# A minibinder against avian dynein light chain

A cysteine, flanked by a histidine and an isoleucine, lies on a β-strand beside a lysine-rich helix in avian dynein light chain, the target of this 90-residue minibinder. Every structure and binding outcome here is computed from modeled complexes rather than measured.

Target sequence: MGDQKAVIKDTDMSEEMQQEAVDCAILALEKYNVEKEIAALIKREFEKKYSPTWHCIVGRKFGSYVSHETKHFIFFLVRGVNILLFKAG

Starting binder: EEEIEIEIEVLDKNGKRLFHVVVKGVDRNGSFAFAFPSADSDETNEGEVTIDGDIITVEISNENGTKRFSFSIPPKAKKIKLIIPVPFLQ

Predicted structure:
């Protein structure tokens, strides 16, 4: 339970959407060890739930700036991996 | 040790921007991966940037192909802008 806790660093999503992002990331990290596969799974799952077009960035250490649709942005840390997920385009 | 900021634009075969971010605070031995949509299909595109000292390697791929390239950056560079046209993206 505590090992799966996420640290939300910055977001404008609703709390429900934030929880979906965290849950999705945990599933992706359980399924894949390769960062590209993790990013692709999260992006595809969010497009199923919330419609296209989503972008996802995964890495150990980074900050970022992106243009995104209002209320469709989250940057968080889970299991030592930083994840940026946002809708744009 | 020294961090670098990387601005990335990925363009499809028609010059449309499919992906644009500024990634900050990346170590010169760091990496990050990303996934982004296509313009004309529901296909997912994937990318990875790896930094090894003064060498940056970028890989962009999907079901239709892979583009990979490497280049040197100045040892004191703090910011890099990459505009990456990828002919197999749509």
């Amino acid at each position: 339970m505590g090992d799966q806790k996420a640290v939300i660093k910055d977001t404008d999503m609703s709390e429900e959407m934030q929880q979906e992002a965290v849950d999705c990331a945990i599933l992706a990290l359980e399924k894949y060890n390769v960062e590209k596969e993790i990013a692709a799974l999260i992006k595809r799952e969010f497009e199923k739930k919330y419609s296209p077009t989503w972008h996802c960035i995964v890495g150990r250490k980074f900050g970022s700036y992106v243009s995104h649709e209002t209320k469709h942005f989250i940057f968080f840390l889970v299991r030592g991996v930083n994840i940026l997920l946002f809708k744009a385009g | 040790e020294e961090e670098i900021e990387i601005e990335i634009e990925v363009l499809d075969k028609n010059g449309k921007r499919l992906f644009h971010v500024v990634v900050k605070g990346v170590d010169r031995n760091g990496s990050f991966a990303f996934a982004f949509p296509s313009a004309d299909s529901d296909e997912t595109n994937e990318g990875e940037v790896t930094i090894d000292g003064d060498i940056i390697t970028v890989e962009i791929s999907n079901e239709n192909g892979t583009k990979r390239f490497s280049f040197s950056i100045p040892p004191k560079a703090k910011k890099i802008k990459l505009i990456i046209p990828v002919p197999f993206l749509q």

Initially, the binder's second strand pairs with target Gly63 and Tyr65, and its third with target Cys56 and Val58. Its fourth and fifth strands meet the helix bearing target Lys36, Lys43 and Arg44. Each candidate mutates the current lead, beginning with this design.

## Glu1→Asp

With Glu1→Asp, predicted binding appears enhanced. Neither acid makes steady target contact from the binder's tip, and binder Glu48 leaves target Lys36, so the contacts do not explain the gain. This candidate becomes the current lead.

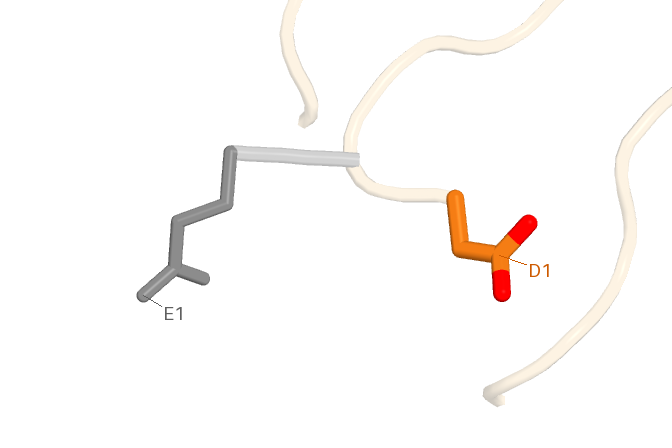
Glu1→Asp, with the old binder overlaid on the new pose, the old side chain gray and the new orange; target residues, blue in close-ups, are too distant to appear. These views use one predicted model apiece and draw its polar contacts as dashes; some don't hold up in repeat predictions, and the text doesn't count them.

## Asn45→Asp + Glu46→Leu

The Asn45→Asp + Glu46→Leu variant is predicted to associate far less readily than the current lead. On the fourth strand, position 45 stays clear of the target, while position 46 trades target Ala40 for Lys36. Binder Pro37 and Thr44 lose their packing against target Lys43 and Arg44, respectively. A loosened fit along the helix may be responsible. Both mutations are dropped.

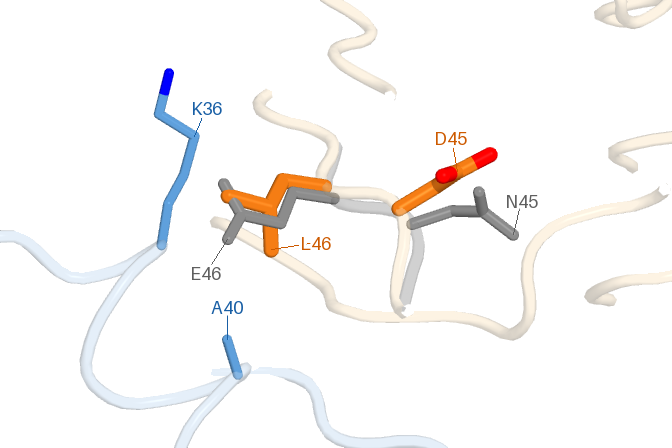
Asn45→Asp + Glu46→Leu with target Lys36 and Ala40.

## Leu18→Gln + Val22→Ile

The expected effect of Leu18→Gln + Val22→Ile on affinity is strongly detrimental. Position 18 grazes target His55 either way. The backbone hydrogen bonds of the binder's second strand move, position 22 from target Tyr65 to Val66, and Lys24 gaining one to target Ser64, suggesting a slipped register. Binder Arg17 gains a salt bridge to target Glu69, but binder Glu3 and Asp27 lose theirs to target Lys61. The lead stands.

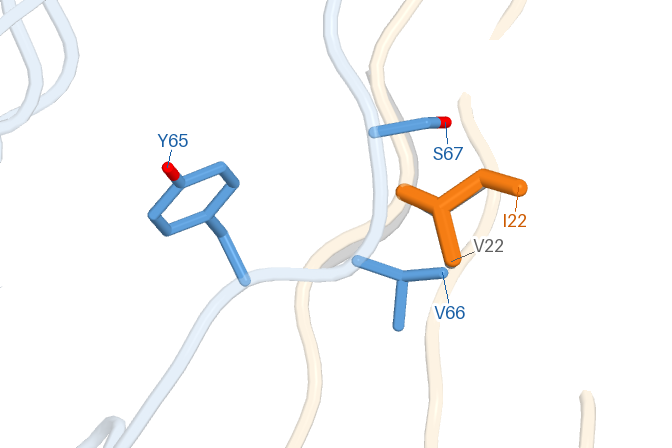
Val22→Ile with target Tyr65, Val66 and Ser67.

## Ala35→Met + Glu46→Trp

The modeled affinity of Ala35→Met + Glu46→Trp comes out far behind the current lead. Binder Ala35, on the third strand, normally hydrogen-bonds to target Cys56 through the backbone and nestles against target Ala39, Ala40 and Lys43. Binder Glu46 also touches that Ala40. The variant cannot be placed reliably, perhaps because of crowding, and is discarded.

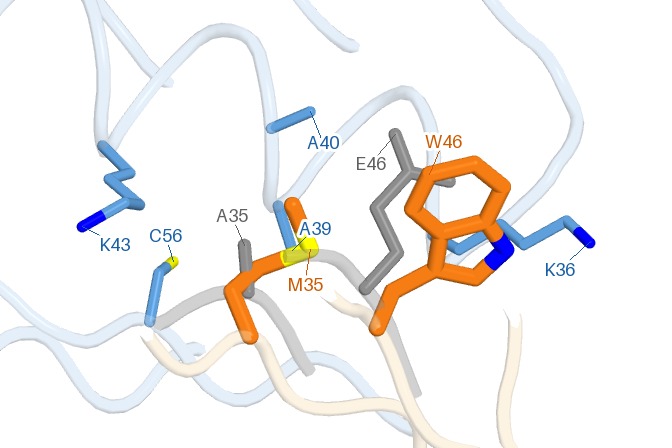
Ala35→Met + Glu46→Trp with target Lys36, Ala39, Ala40, Lys43 and Cys56.

## Val21→Phe + Phe32→Tyr

Val21→Phe + Phe32→Tyr is predicted to weaken binding greatly. In the lead, binder Val21 rests against target Val66 and Phe86, and binder Phe32 against target Ile57. Extra bulk or a hydroxyl could disturb this nonpolar patch, but no dependable complex emerges to show which. Neither is kept.

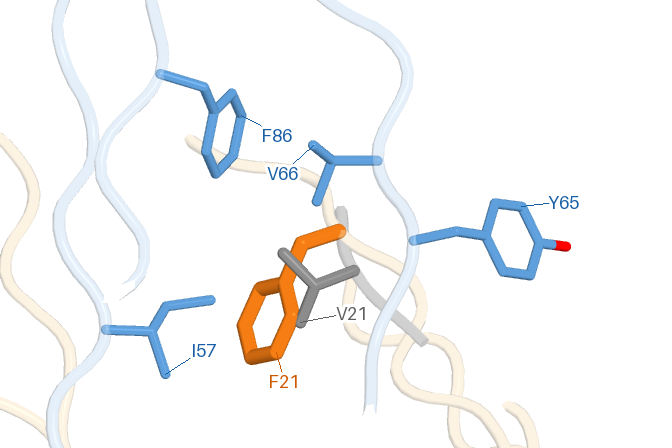
Val21→Phe with target Ile57, Tyr65, Val66 and Phe86.

## Ala35→Asp + Glu59→Asp

With Ala35→Asp + Glu59→Asp, computed binding appears sharply diminished. The binding mode becomes uncertain. Asp35 would push a charge into alanine's snug site, and shortening fifth-strand Glu59 could strain its salt bridge to target Lys36. The lead is unchanged.

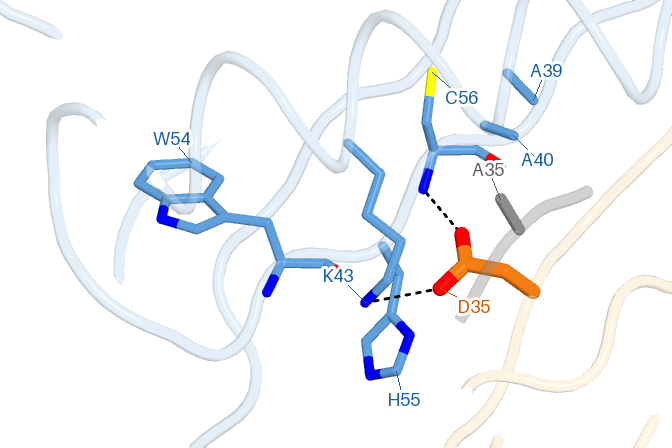
Ala35→Asp with target Ala39, Ala40, Lys43 and Trp54 through Cys56.

## His20→Tyr + Ala35→Met

The His20→Tyr + Ala35→Met variant is expected to associate much less readily, and is set aside. Binder His20 only brushes target Val66 in the lead, and the variant has no trustworthy placement. Suspicion falls on the recurring methionine, though it is never tested alone.

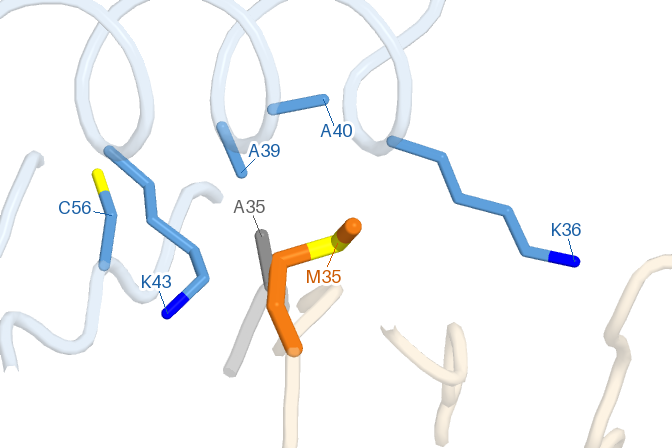
Ala35→Met with target Lys36, Ala39, Ala40, Lys43 and Cys56.

## Val23→Leu + Ser41→Gly

The predicted effect of Val23→Leu + Ser41→Gly on affinity is beneficial. Leu23 keeps valine's contact with target Phe62, while loop residue Gly41 skims target Pro52 and Thr53, where serine had no steady partner. Binder Phe32 now reaches target Phe62, binder Phe36 meets target His55, and binder Glu43 forms a backbone hydrogen bond to target Lys43.

Better nonpolar filling or a more pliable loop may outweigh two losses: binder Glu3 from target Lys61, and binder Val21 from target Val66. Both mutations enter the lead.

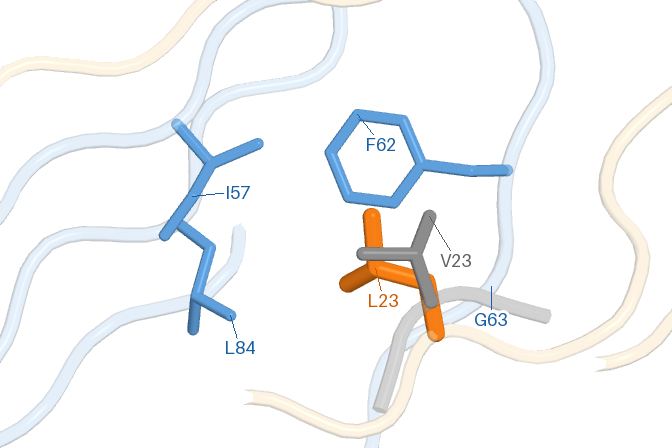
Val23→Leu with target Ile57, Phe62, Gly63 and Leu84.

## Ala35→Lys

In predicted affinity, Ala35→Lys comes out far behind. This single mutation leaves no credible bound arrangement. The space between target Cys56 and the helix probably cannot house a long side chain, least of all a positive one beside target Lys43. Alanine stays.

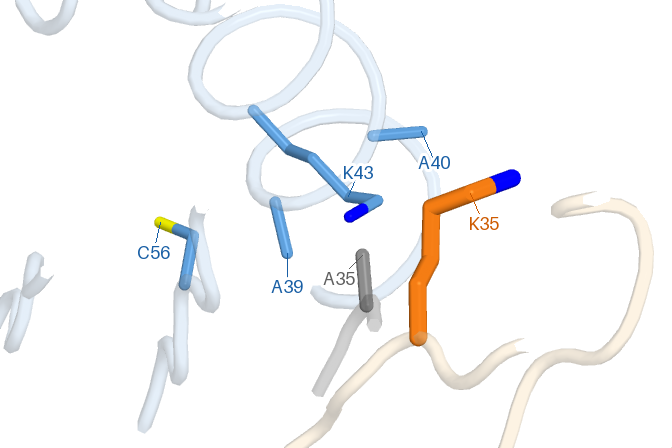
Ala35→Lys with target Ala39, Ala40, Lys43 and Cys56.

## Gly25→Met + Phe32→Met

Gly25→Met + Phe32→Met is expected to weaken binding severely. The lead's loop residue Gly25 skirts target Lys61 through Gly63, and its Phe32 covers target Ile57 and Phe62. A crowded loop or the missing ring might explain why the variant cannot be positioned with confidence. The lead holds.

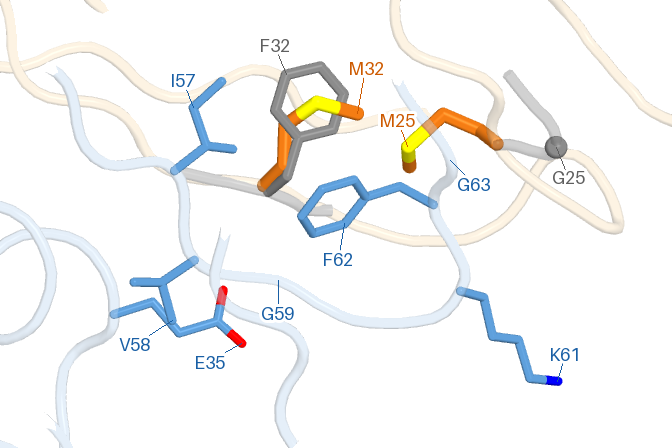
Gly25→Met + Phe32→Met with target Glu35, Ile57 through Gly59, and Lys61 through Gly63.

## Phe19→Arg + Glu46→Asp

With Phe19→Arg + Glu46→Asp, modeled binding appears greatly diminished. Binder Phe19 lies against target His55 and Ile57, a surface likely ill suited to arginine's charge. Binder Glu46, now against target Lys36, keeps its charge but loses reach. The resulting complex is unreliable, and neither mutation is retained.

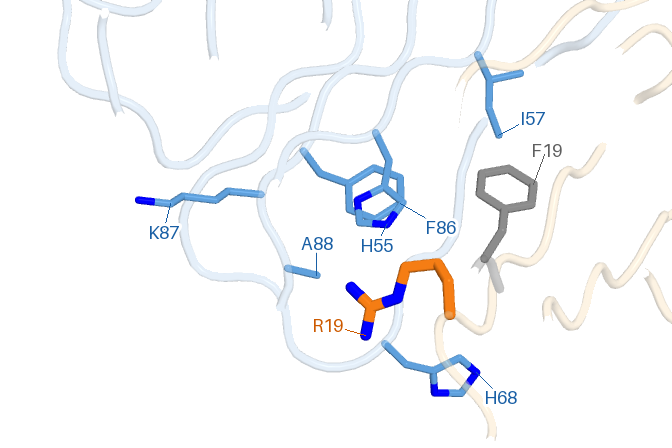
Phe19→Arg with target His55, Ile57, His68 and Phe86 through Ala88.

## Val21→Ala + Gly30→Gln

The Val21→Ala + Gly30→Gln variant is predicted to associate more readily than the current lead, and replaces it. Ala21 gives up valine's contact with target Phe86 and lightly touches target Ile57, Tyr65 and Val66. Third-strand Gln30 lies along target Lys61 and hydrogen-bonds to its backbone, where glycine made no steady contact. Binder Glu3 regains its bridge to that lysine, while binder Phe32 leaves target Ile57 and Phe62. Either mutation could drive the gain.

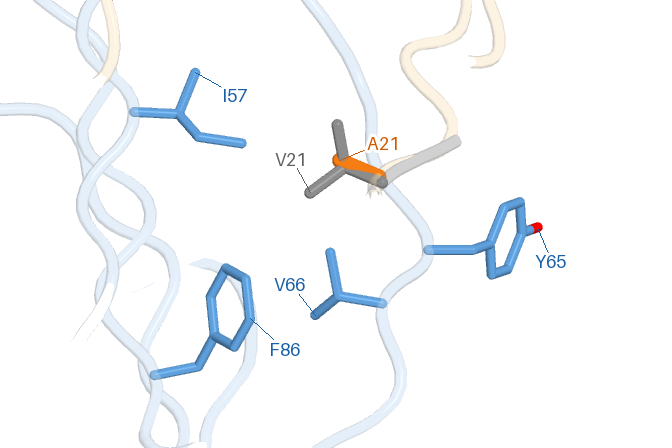
Val21→Ala with target Ile57, Tyr65, Val66 and Phe86.

## Ala21→Leu

The computed effect of Ala21→Leu on affinity is detrimental. Leucine presses against target Ile57 and Val66, which alanine only grazes, yet more contact does not help. A small residue may let the neighboring strands settle better, consistent with the earlier phenylalanine pair. Ala21 remains.

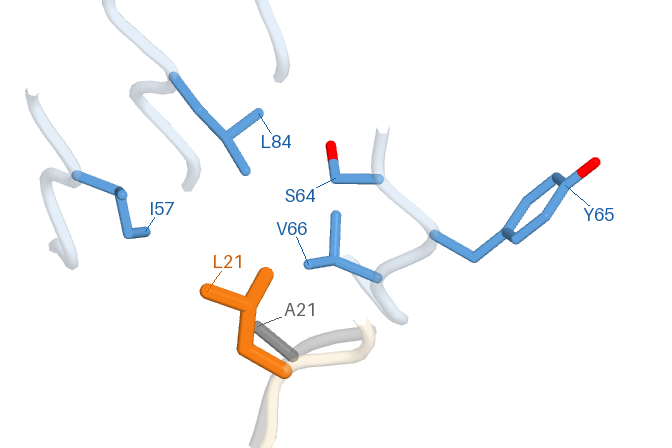
Ala21→Leu with target Ile57, Ser64 through Val66, and Leu84.

## Gly25→Ser + Gln30→Ser

The predicted affinity of Gly25→Ser + Gln30→Ser comes out about even. Ser25 brushes target Lys61 and Phe62 as glycine does, plus Gly63. Ser30 loses glutamine's hold on target Lys61, suggesting that contact is dispensable. The lead is retained.

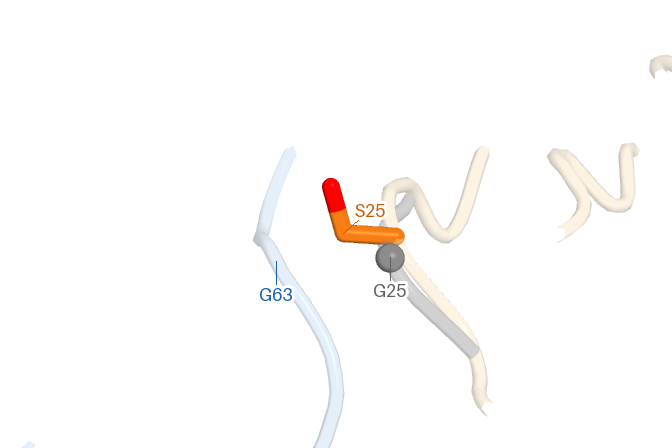
Gly25→Ser with target Gly63.

## Gln30→Gly + Gly41→Pro

Gln30→Gly + Gly41→Pro is expected to leave binding roughly as it is. Position 30 again releases target Lys61, and Pro41 loses glycine's faint contacts with target Glu47, Pro52 and Thr53. Binder Glu43 and Thr44 lose hydrogen bonds to target Lys43 and Arg44, respectively. New packing, binder Phe32 against target Ile57 and binder Pro37 against target Trp54, may compensate. The lead stays.

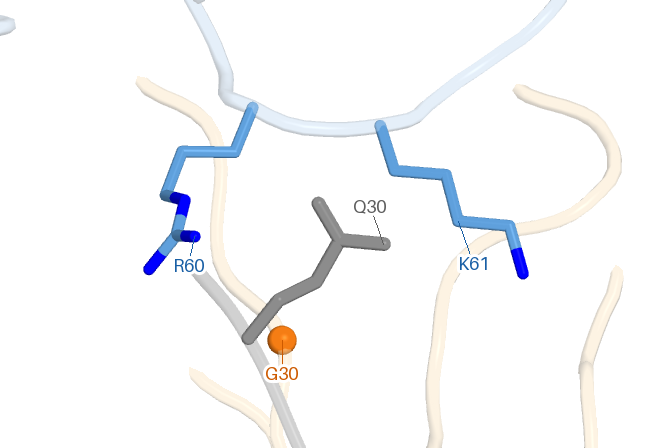
Gln30→Gly with target Arg60 and Lys61.

## Phe34→Tyr + Thr44→Ile

With Phe34→Tyr + Thr44→Ile, predicted binding appears much diminished. Tyr34 still meets target Ile57. Ile44 still touches target Lys43 and Arg44 but lacks threonine's hydrogen bonds to them, and binder Glu43 loses its own to that lysine. The cost may lie there or in placing tyrosine's hydroxyl near a nonpolar surface. Both are dropped.

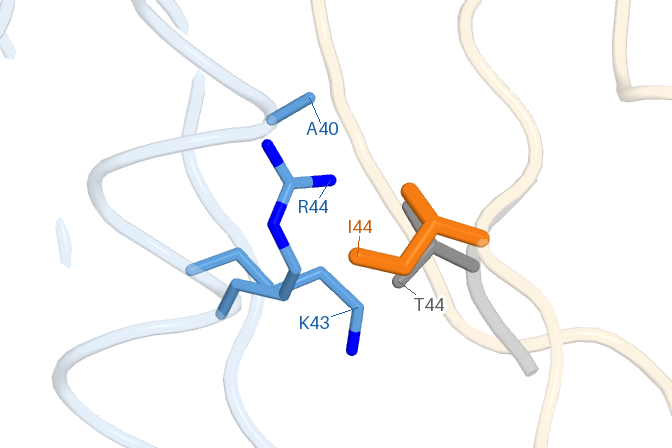
Thr44→Ile with target Ala40, Lys43 and Arg44.

## Ala35→Gly + Thr44→Glu

The Ala35→Gly + Thr44→Glu variant is modeled to associate far less readily, and is not adopted. No convincing complex forms. Glycine removes the methyl facing the target helix and may loosen the strand. Glutamate, despite complementing target Lys43 and Arg44 in charge, may not reproduce threonine's compact fit.

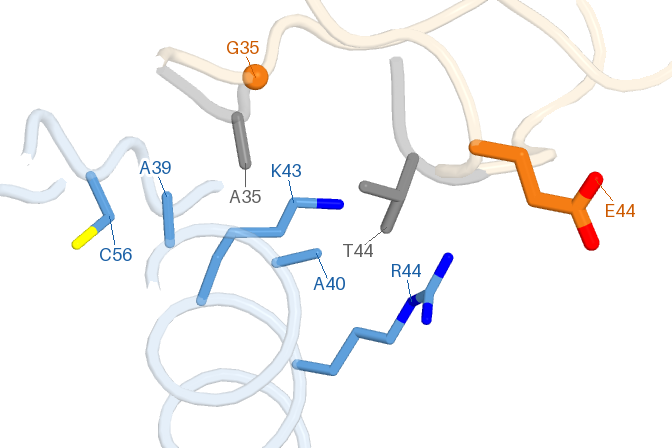
Ala35→Gly + Thr44→Glu, overlaid on the earlier design's pose, with target Ala39, Ala40, Lys43, Arg44 and Cys56.

## The final design and what the target wants

The best design carries Glu1→Asp + Val21→Ala + Val23→Leu + Gly30→Gln + Ser41→Gly. It is predicted to bind far better than the start, through a confidently modeled interface.

Final binder: DEEIEIEIEVLDKNGKRLFHAVLKGVDRNQSFAFAFPSADGDETNEGEVTIDGDIITVEISNENGTKRFSFSIPPKAKKIKLIIPVPFLQ

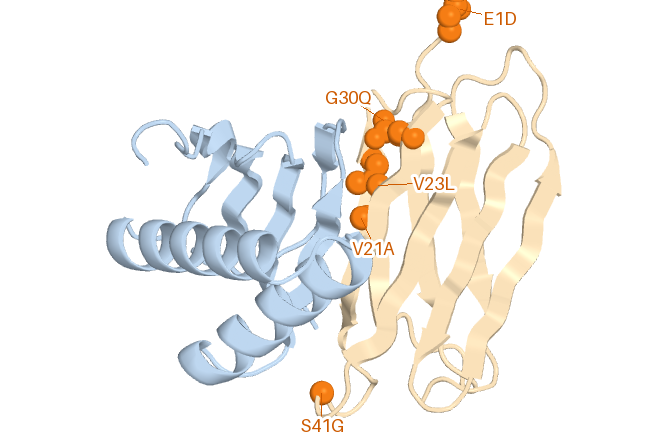
The final complex, target pale blue and binder pale orange, with mutated side chains as orange spheres.

The predictions favor two strands held in register: binder Val22 and Lys24 paired with target Tyr65 and Gly63, and binder Ala33 and Ala35 with target Val58 and Cys56. Position 35 appears to need alanine, and position 21 does better with alanine than leucine. Nonpolar binder residues Phe19, Leu23, Phe34, Phe36 and Pro37 cover the surface around target His55, Ile57 and Phe62.

At the edges, the models favor small, hydrogen-bonding Thr44 against target Lys43 and Arg44, and binder acids near the target's lysines: Glu46, Glu48 and Glu59 at Lys36, and Glu3 and Asp27 at Lys61. Binder positions 30 and 41 seem tolerant. The predictions argue against bulk or charge at position 35 and, less certainly because those mutations come in pairs, against adding polarity to the aromatic contacts, replacing Thr44 or Glu46, or shifting the strand register.